The target is a bacterial HAD family hydrolase.

Target sequence: MMEPQGLIFDCDGTLADSMPIHWRAWEQTCNRHGLKFTEERHYALGGTPSRLIFEILGKEQGVALDPLALSQEKEAAYLLMMPDVKPVEPVIAIAREHRGKLPMAIATGGQRGCIMQLLEHLDISDWFDALVTSEDVENPKPAPDTFLLAAEKIGVAPECCRAYEDTNLGMQAIRAAGMEAIDVRKIPGMLPTREEA

Starting nanobody, numbered sequentially along the chain: QVQLVETGGGLVQPGGSLRLSCTASGFTLSSYNVTWYRQAPGKQRELVAVILEGTGITNYTDSVRGRFTISRDNTKNMVYLQMNSLKPEDTAVYYCNVGLRTSWGQGTQVTVSS

Predicted structure:
Amino acid sequence: MMEPQGLIFDCDGTLADSMPIHWRAWEQTCNRHGLKFTEERHYALGGTPSRLIFEILGKEQGVALDPLALSQEKEAAYLLMMPDVKPVEPVIAIAREHRGKLPMAIATGGQRGCIMQLLEHLDISDWFDALVTSEDVENPKPAPDTFLLAAEKIGVAPECCRAYEDTNLGMQAIRAAGMEAIDVRKIPGMLPTREEA
Amino acid sequence: QVQLVETGGGLVQPGGSLRLSCTASGFTLSSYNVTWYRQAPGKQRELVAVILEGTGITNYTDSVRGRFTISRDNTKNMVYLQMNSLKPEDTAVYYCNVGLRTSWGQGTQVTVSS
Repeated sequence: MMEPQGLIFDCDGTLADSMPIHWRAWEQTCNRHGLKFTEERHYALGGTPSRLIFEILGKEQGVALDPLALSQEKEAAYLLMMPDVKPVEPVIAIAREHRGKLPMAIATGGQRGCIMQLLEHLDISDWFDALVTSEDVENPKPAPDTFLLAAEKIGVAPECCRAYEDTNLGMQAIRAAGMEAIDVRKIPGMLPTREEA
Repeated sequence: QVQLVETGGGLVQPGGSLRLSCTASGFTLSSYNVTWYRQAPGKQRELVAVILEGTGITNYTDSVRGRFTISRDNTKNMVYLQMNSLKPEDTAVYYCNVGLRTSWGQGTQVTVSS
């Protein structure tokens, strides 16, 4: 791979250690509505829009539910807990090192409003030249759409981008976009937090 | 210039009520999740209530649930926090926020004291 001309970061689980907090919101919401959903499955479906996950759960468990309404309930619960989210310091360090040197973008499966508040909470809102969310594209991860649009918005050809992800679906999306793929779970000294001990 | 202005604070007895207002200039509040925070003297700012963009779904921290109500009036570009059954521990400066880099206002003081 040539040296990158642009950097593209996922947010949840990549820049922000938010997956445990999202799990608390999922657990709370699913328990309230009698839906079974495991922490293991939450991590396995990382990168999937919340509405689609509720569609899957309703279909599997034979429960009539409103996936959009439940997704919004879960996101409201997450937003109340979002101040507890910590940065993923090794990934933040990479972004900080390239700030002002390379164009940088975010490509996320999250919702724009929640991601904007998360970036403000982490004090990194002005580090990125573009923010692409699942709302901006037709096909979510593992489709390449969010990464391709992010590359377009920072003016860098996909093959000249290096992209960072923490999920299997996200890694598939980066590879489908034709970009150099960095799995942040494999960075030395870095492990995703799956469970609070 | 993006600005949020909080109003409606004051001195009130325990059990009383106040309605706080959040007014935005330079942007449309309905395009953002709007969050009320509060900060008591010597403490970190803590989240109180949130209203989501679009649908207006709301949520509250446990300490205010059932007592506080967040609402939105899009025609006036305003968000409100109705605070009922106020307690001395609700004493704080209250802020609204939309996650913009410079969106913090001056806040409005609420003091609950007999």

All structures and binding outcomes here are computational estimates, and none has been measured.

## L100P in CDR3

The starting nanobody has no reliably predicted position on the target, so its Leu100 has no assignable contacts. What does proline do here?

Result: The mutant is inferior by the score, and the starting design remains the parent sequence. Its position is still uncertain, so contacts cannot explain the drop.

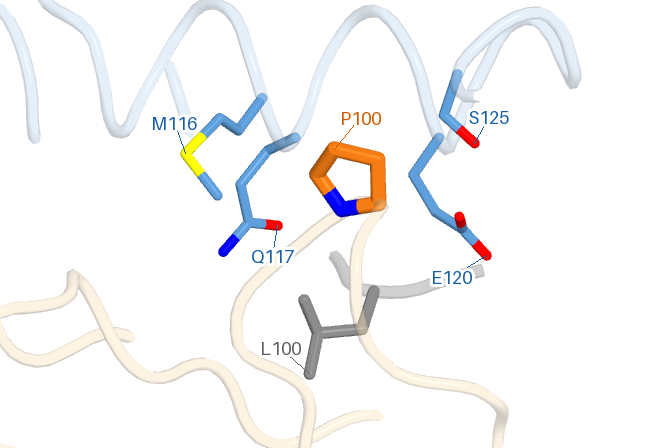
L100P near target Met116, Gln117, Glu120 and Ser125, with the old side chain gray, the new one orange and target residues blue. Dashes in these pictures mark polar contacts in a single prediction; the text counts only contacts that most of the models share.

## N97P in CDR3

Binder Asn97 likewise has no dependable partner on the target. How does proline fare in its place?

Result: Predicted affinity is lower, again without a clear binding mode. Proline removes both the side-chain amide and the backbone NH, and either loss might matter.

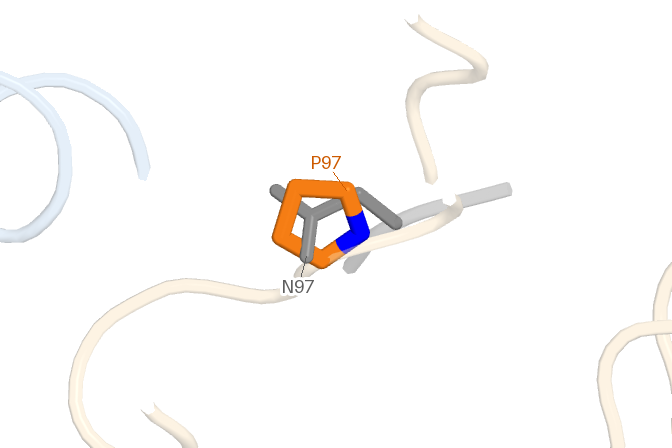
N97P, with no target residue close enough to draw.

## N33H in CDR1

The contacts of binder Asn33 are also undefined. What happens when its amide becomes a histidine ring?

Result: The edit is predicted to stabilize the complex, and N33H joins the parent sequence. The nanobody now takes a defined position. His33 rests against target Leu79, Gln111, Gly113 and Cys114, hydrogen bonds to Gln111, and makes a backbone hydrogen bond with target Gln117. Histidine probably suits this mixed patch because it offers both a flat packing surface and polar nitrogens.

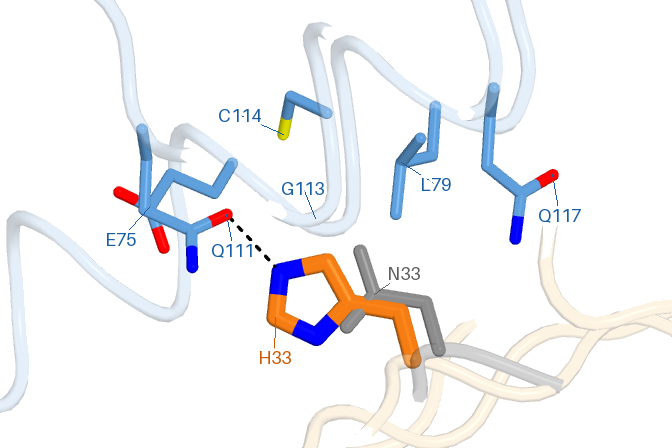
N33H among target Glu75, Leu79, Gln111, Gly113, Cys114 and Gln117.

## G99D in CDR3

Binder Gly99 hydrogen bonds through its backbone to target Glu120. What does aspartate change?

Result: Predicted affinity is much lower, and the mutant cannot be placed reliably. There may be no room for a side chain, and a negative charge near Glu120 could add repulsion.

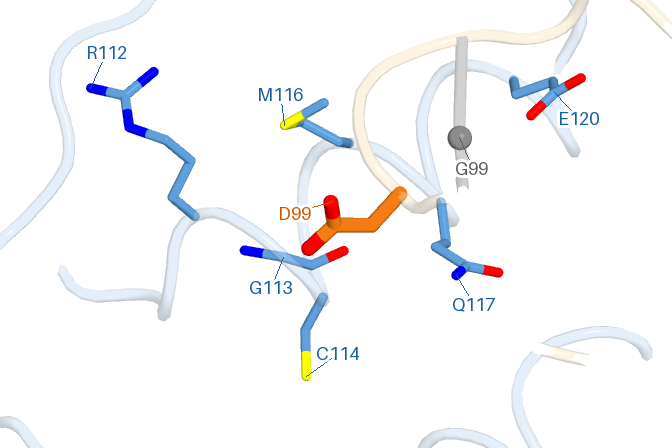
G99D overlaid on the parent's pose, near target Met116, Gln117 and Glu120.

## I57V in CDR2

Binder Ile57 lies against Gln72 on a target helix. Does trimming one carbon to make valine matter?

Result: The mutant is far superior by the score, so I57V is carried forward with N33H. Val57 touches the same Gln72, and the contacts do not explain so large a gain.

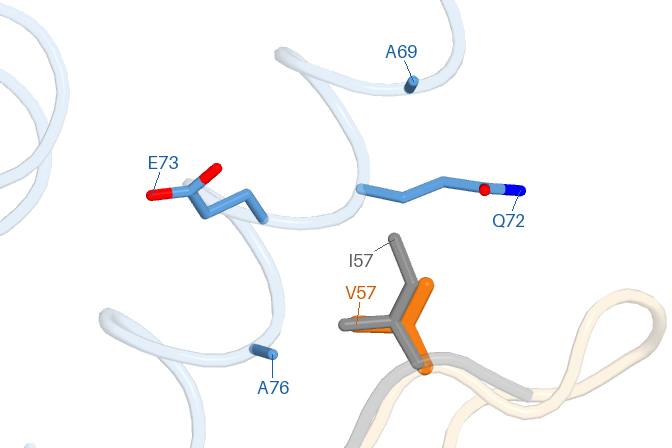
I57V beside target Ala69, Gln72, Glu73 and Ala76.

## N59F in CDR2

Binder Asn59 meets two nonpolar target residues, Ala76 and Leu80. How does phenylalanine compare?

Result: The edit is predicted to be highly damaging, and no clear binding mode remains. Although these neighbors are hydrophobic, the ring may be too bulky to fit against the helix.

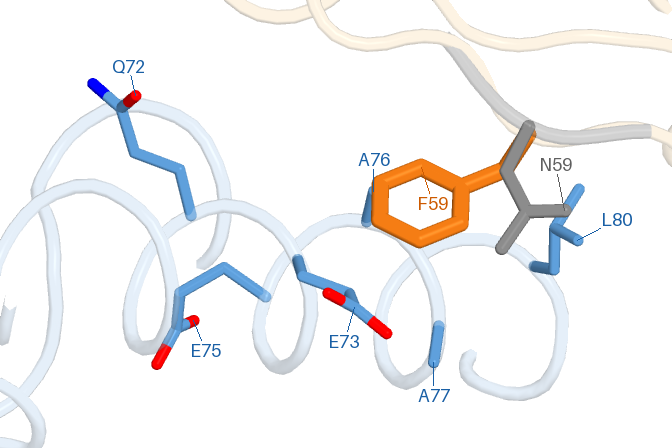
N59F overlaid on the parent's pose, near target Glu73, Ala76, Ala77 and Leu80.

## G99F in CDR3

In the current parent sequence, Gly99 only grazes target Met116, Gln117 and Glu120. What follows from placing phenylalanine there?

Result: The mutant is far inferior by the score, and its placement becomes uncertain. Both an acidic and an aromatic replacement fare badly, suggesting that glycine's small size or backbone freedom is what matters.

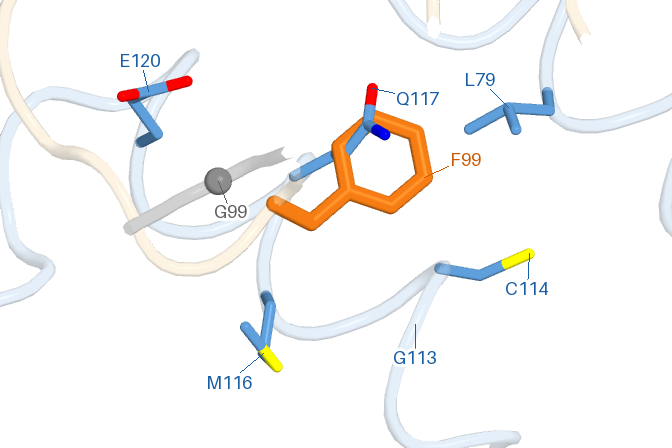
G99F overlaid on the parent's pose, near target Gly113, Met116, Gln117 and Glu120.

## V98Y in CDR3

Binder Val98 makes light contact with target Met116 and Gln117. What is the effect of a larger tyrosine?

Result: This edit is predicted to destabilize the complex severely, leaving no dependable pose. Light contact need not mean spare room, and the ring may distort the base of the loop.

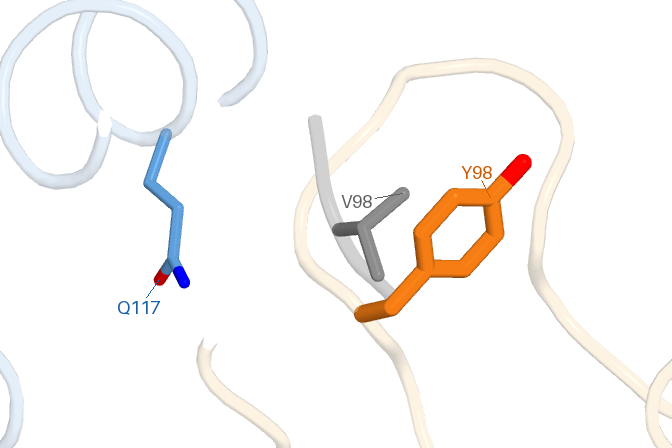
V98Y beside target Gln117.

## V34T in CDR1

Binder Val34 brushes target Gln117. Does threonine, similar in shape but carrying a hydroxyl, make a difference?

Result: The edit is predicted to be tolerated, with essentially no change, and the parent sequence keeps valine. Thr34 still brushes Gln117, while binder Arg101 gains a contact with target Asp126. The shared branched shape probably preserves the fit.

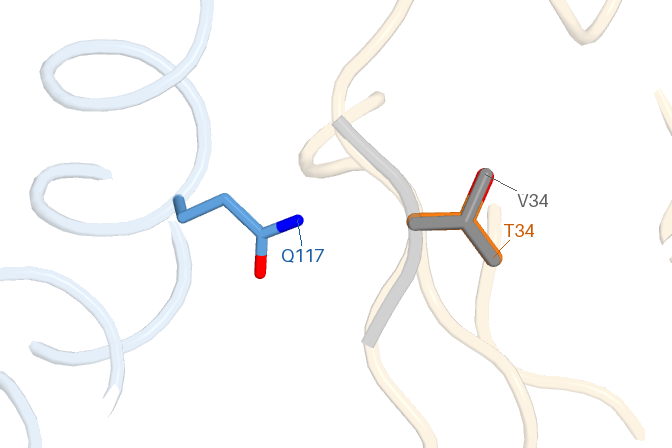
V34T beside target Gln117.

## N97R in CDR3

Binder Asn97 now hydrogen bonds to target Glu120. How does a positively charged arginine do opposite that acid?

Result: Predicted affinity is far lower, and the nanobody loses its defined position. A salt bridge needs suitable geometry as well as opposite charges, and arginine is probably too long for a site that suits a short amide.

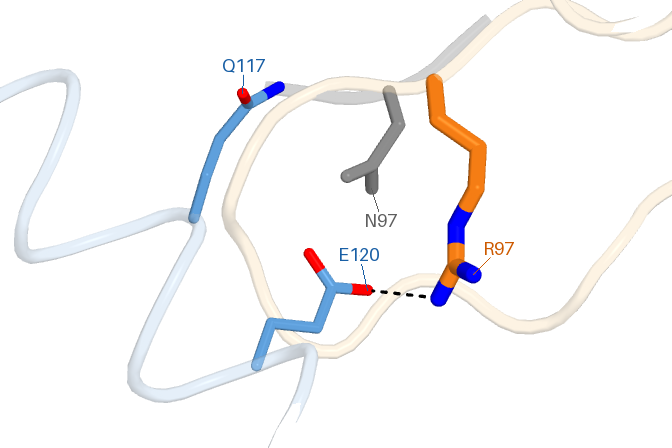
N97R near target Gln117 and Glu120.

## V50S in CDR2

Binder Val50 nestles against target Ala76, Leu79 and Leu80. What happens with a small, polar serine?

Result: The change is predicted to be strongly damaging, with no trustworthy binding mode. Serine likely gives up hydrophobic packing while setting a hydroxyl against side chains that cannot hydrogen bond to it.

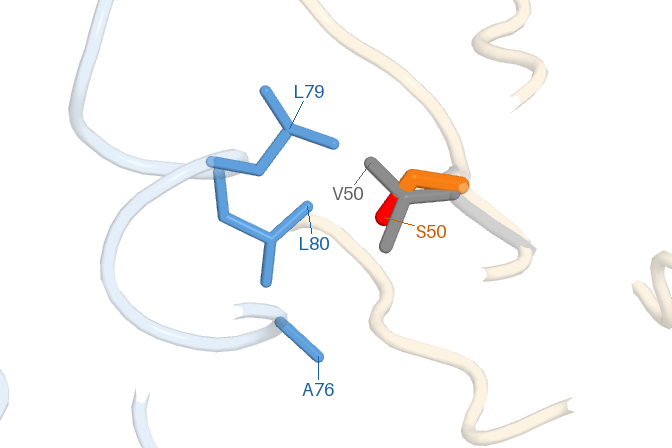
V50S overlaid on the parent's pose, facing target Ala76, Leu79 and Leu80.

## Y32Q in CDR1

Binder Tyr32 leans on target Met116. How does flexible glutamine compare with the aromatic ring?

Result: The mutant is inferior by the score. Gln32 makes only glancing contact with Met116, which suggests that methionine is better served by a broad aromatic face.

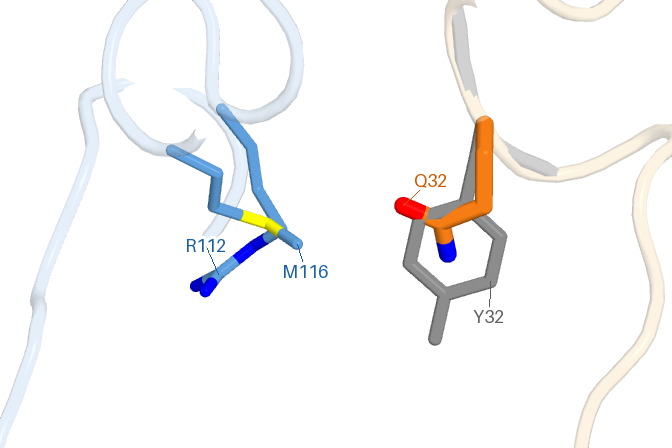
Y32Q near target Arg112 and Met116.

## N97Y in CDR3

Binder Asn97 donates a hydrogen bond to target Glu120. What does tyrosine, another potential donor, do here?

Result: It is predicted to destabilize the complex greatly. Tyr97 presses against Glu120 without the hydrogen bond, and binder Thr35 loses its hydrogen bond to target Gln117. Taken with proline and arginine, this points to a need for asparagine's compact polar shape.

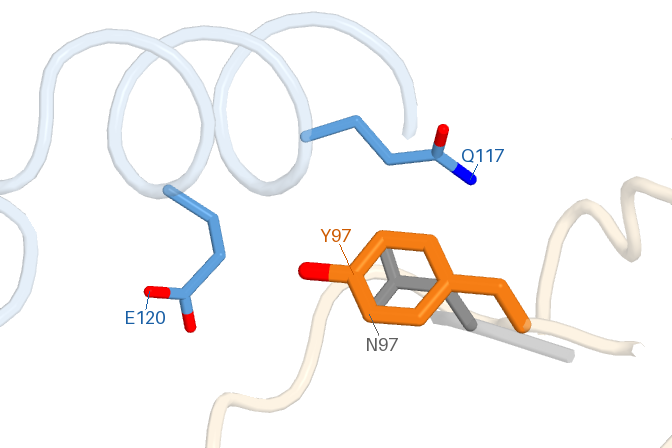
N97Y near target Gln117 and Glu120.

## R101P in CDR3

Binder Arg101 makes a backbone hydrogen bond with target Glu120. What comes of proline, which has no backbone NH?

Result: The edit is predicted to be advantageous, and R101P enters the parent sequence. Pro101 gives up that bond and sits against target Ser125. Target Gln117 also switches hydrogen-bond partners, from binder Thr35 to binder Asn97. Proline may hold the loop in a favorable shape, though these effects cannot be separated.

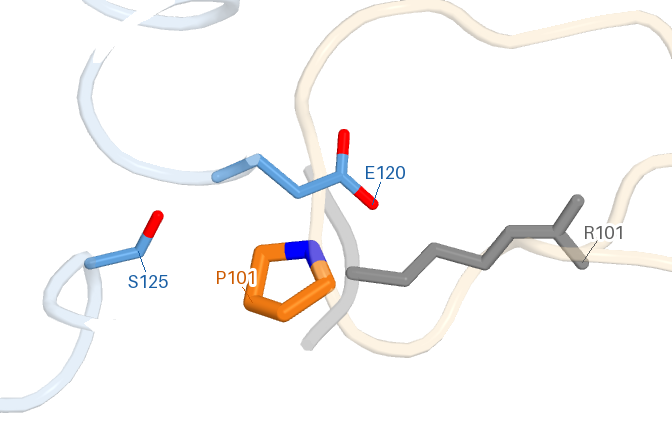
R101P near target Glu120 and Ser125.

## S30N in CDR1

Binder Ser30 has no consistent contact with the target. Does the longer asparagine alter anything?

Result: Predicted affinity is about the same, so the parent sequence stands. Asn30 finds no steady partner either. The hydrogen bond between binder Asn97 and target Gln117 disappears, suggesting that it contributes little.

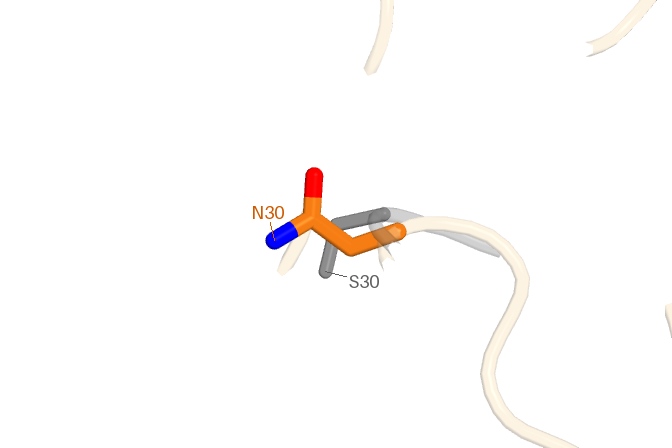
S30N, with no target residue close enough to draw.

## What the predictions favor

The best design carries N33H+I57V+R101P. It is far superior to the start by the score, and its interface is modelled with confidence.

Final sequence: QVQLVETGGGLVQPGGSLRLSCTASGFTLSSYHVTWYRQAPGKQRELVAVILEGTGVTNYTDSVRGRFTISRDNTKNMVYLQMNSLKPEDTAVYYCNVGLPTSWGQGTQVTVSS

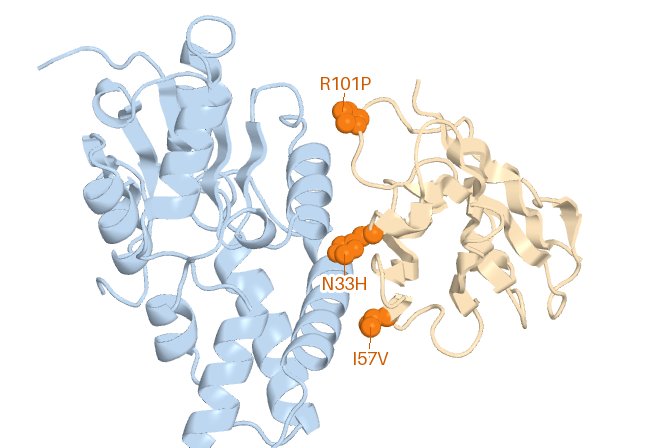
The final complex, with the target pale blue, the binder pale orange and the side chains of N33H+I57V+R101P as orange spheres.

Along the target helix from Gln72 to Leu80, the predictions favor modestly sized binder side chains. They prefer valine to isoleucine at 57, hydrophobic valine to serine at 50, and asparagine to phenylalanine at 59. Binder Leu47, Leu52, Thr55 and Thr61 also touch this helix, though no edit tests them.

Around target Gln111 to Gln117, they favor rings in CDR1: His33 to combine packing with hydrogen bonding, and Tyr32 to cover target Met116. Near target Glu120 and Ser125, they favor compact CDR3 residues, with Asn97 as a short hydrogen-bond donor, valine at 98, glycine at 99 and proline at 101.

The edits they disfavor most are added bulk at binder positions 59, 97, 98 and 99, even where charge or hydrophobicity looks complementary, and loss of the nonpolar side chain at 50.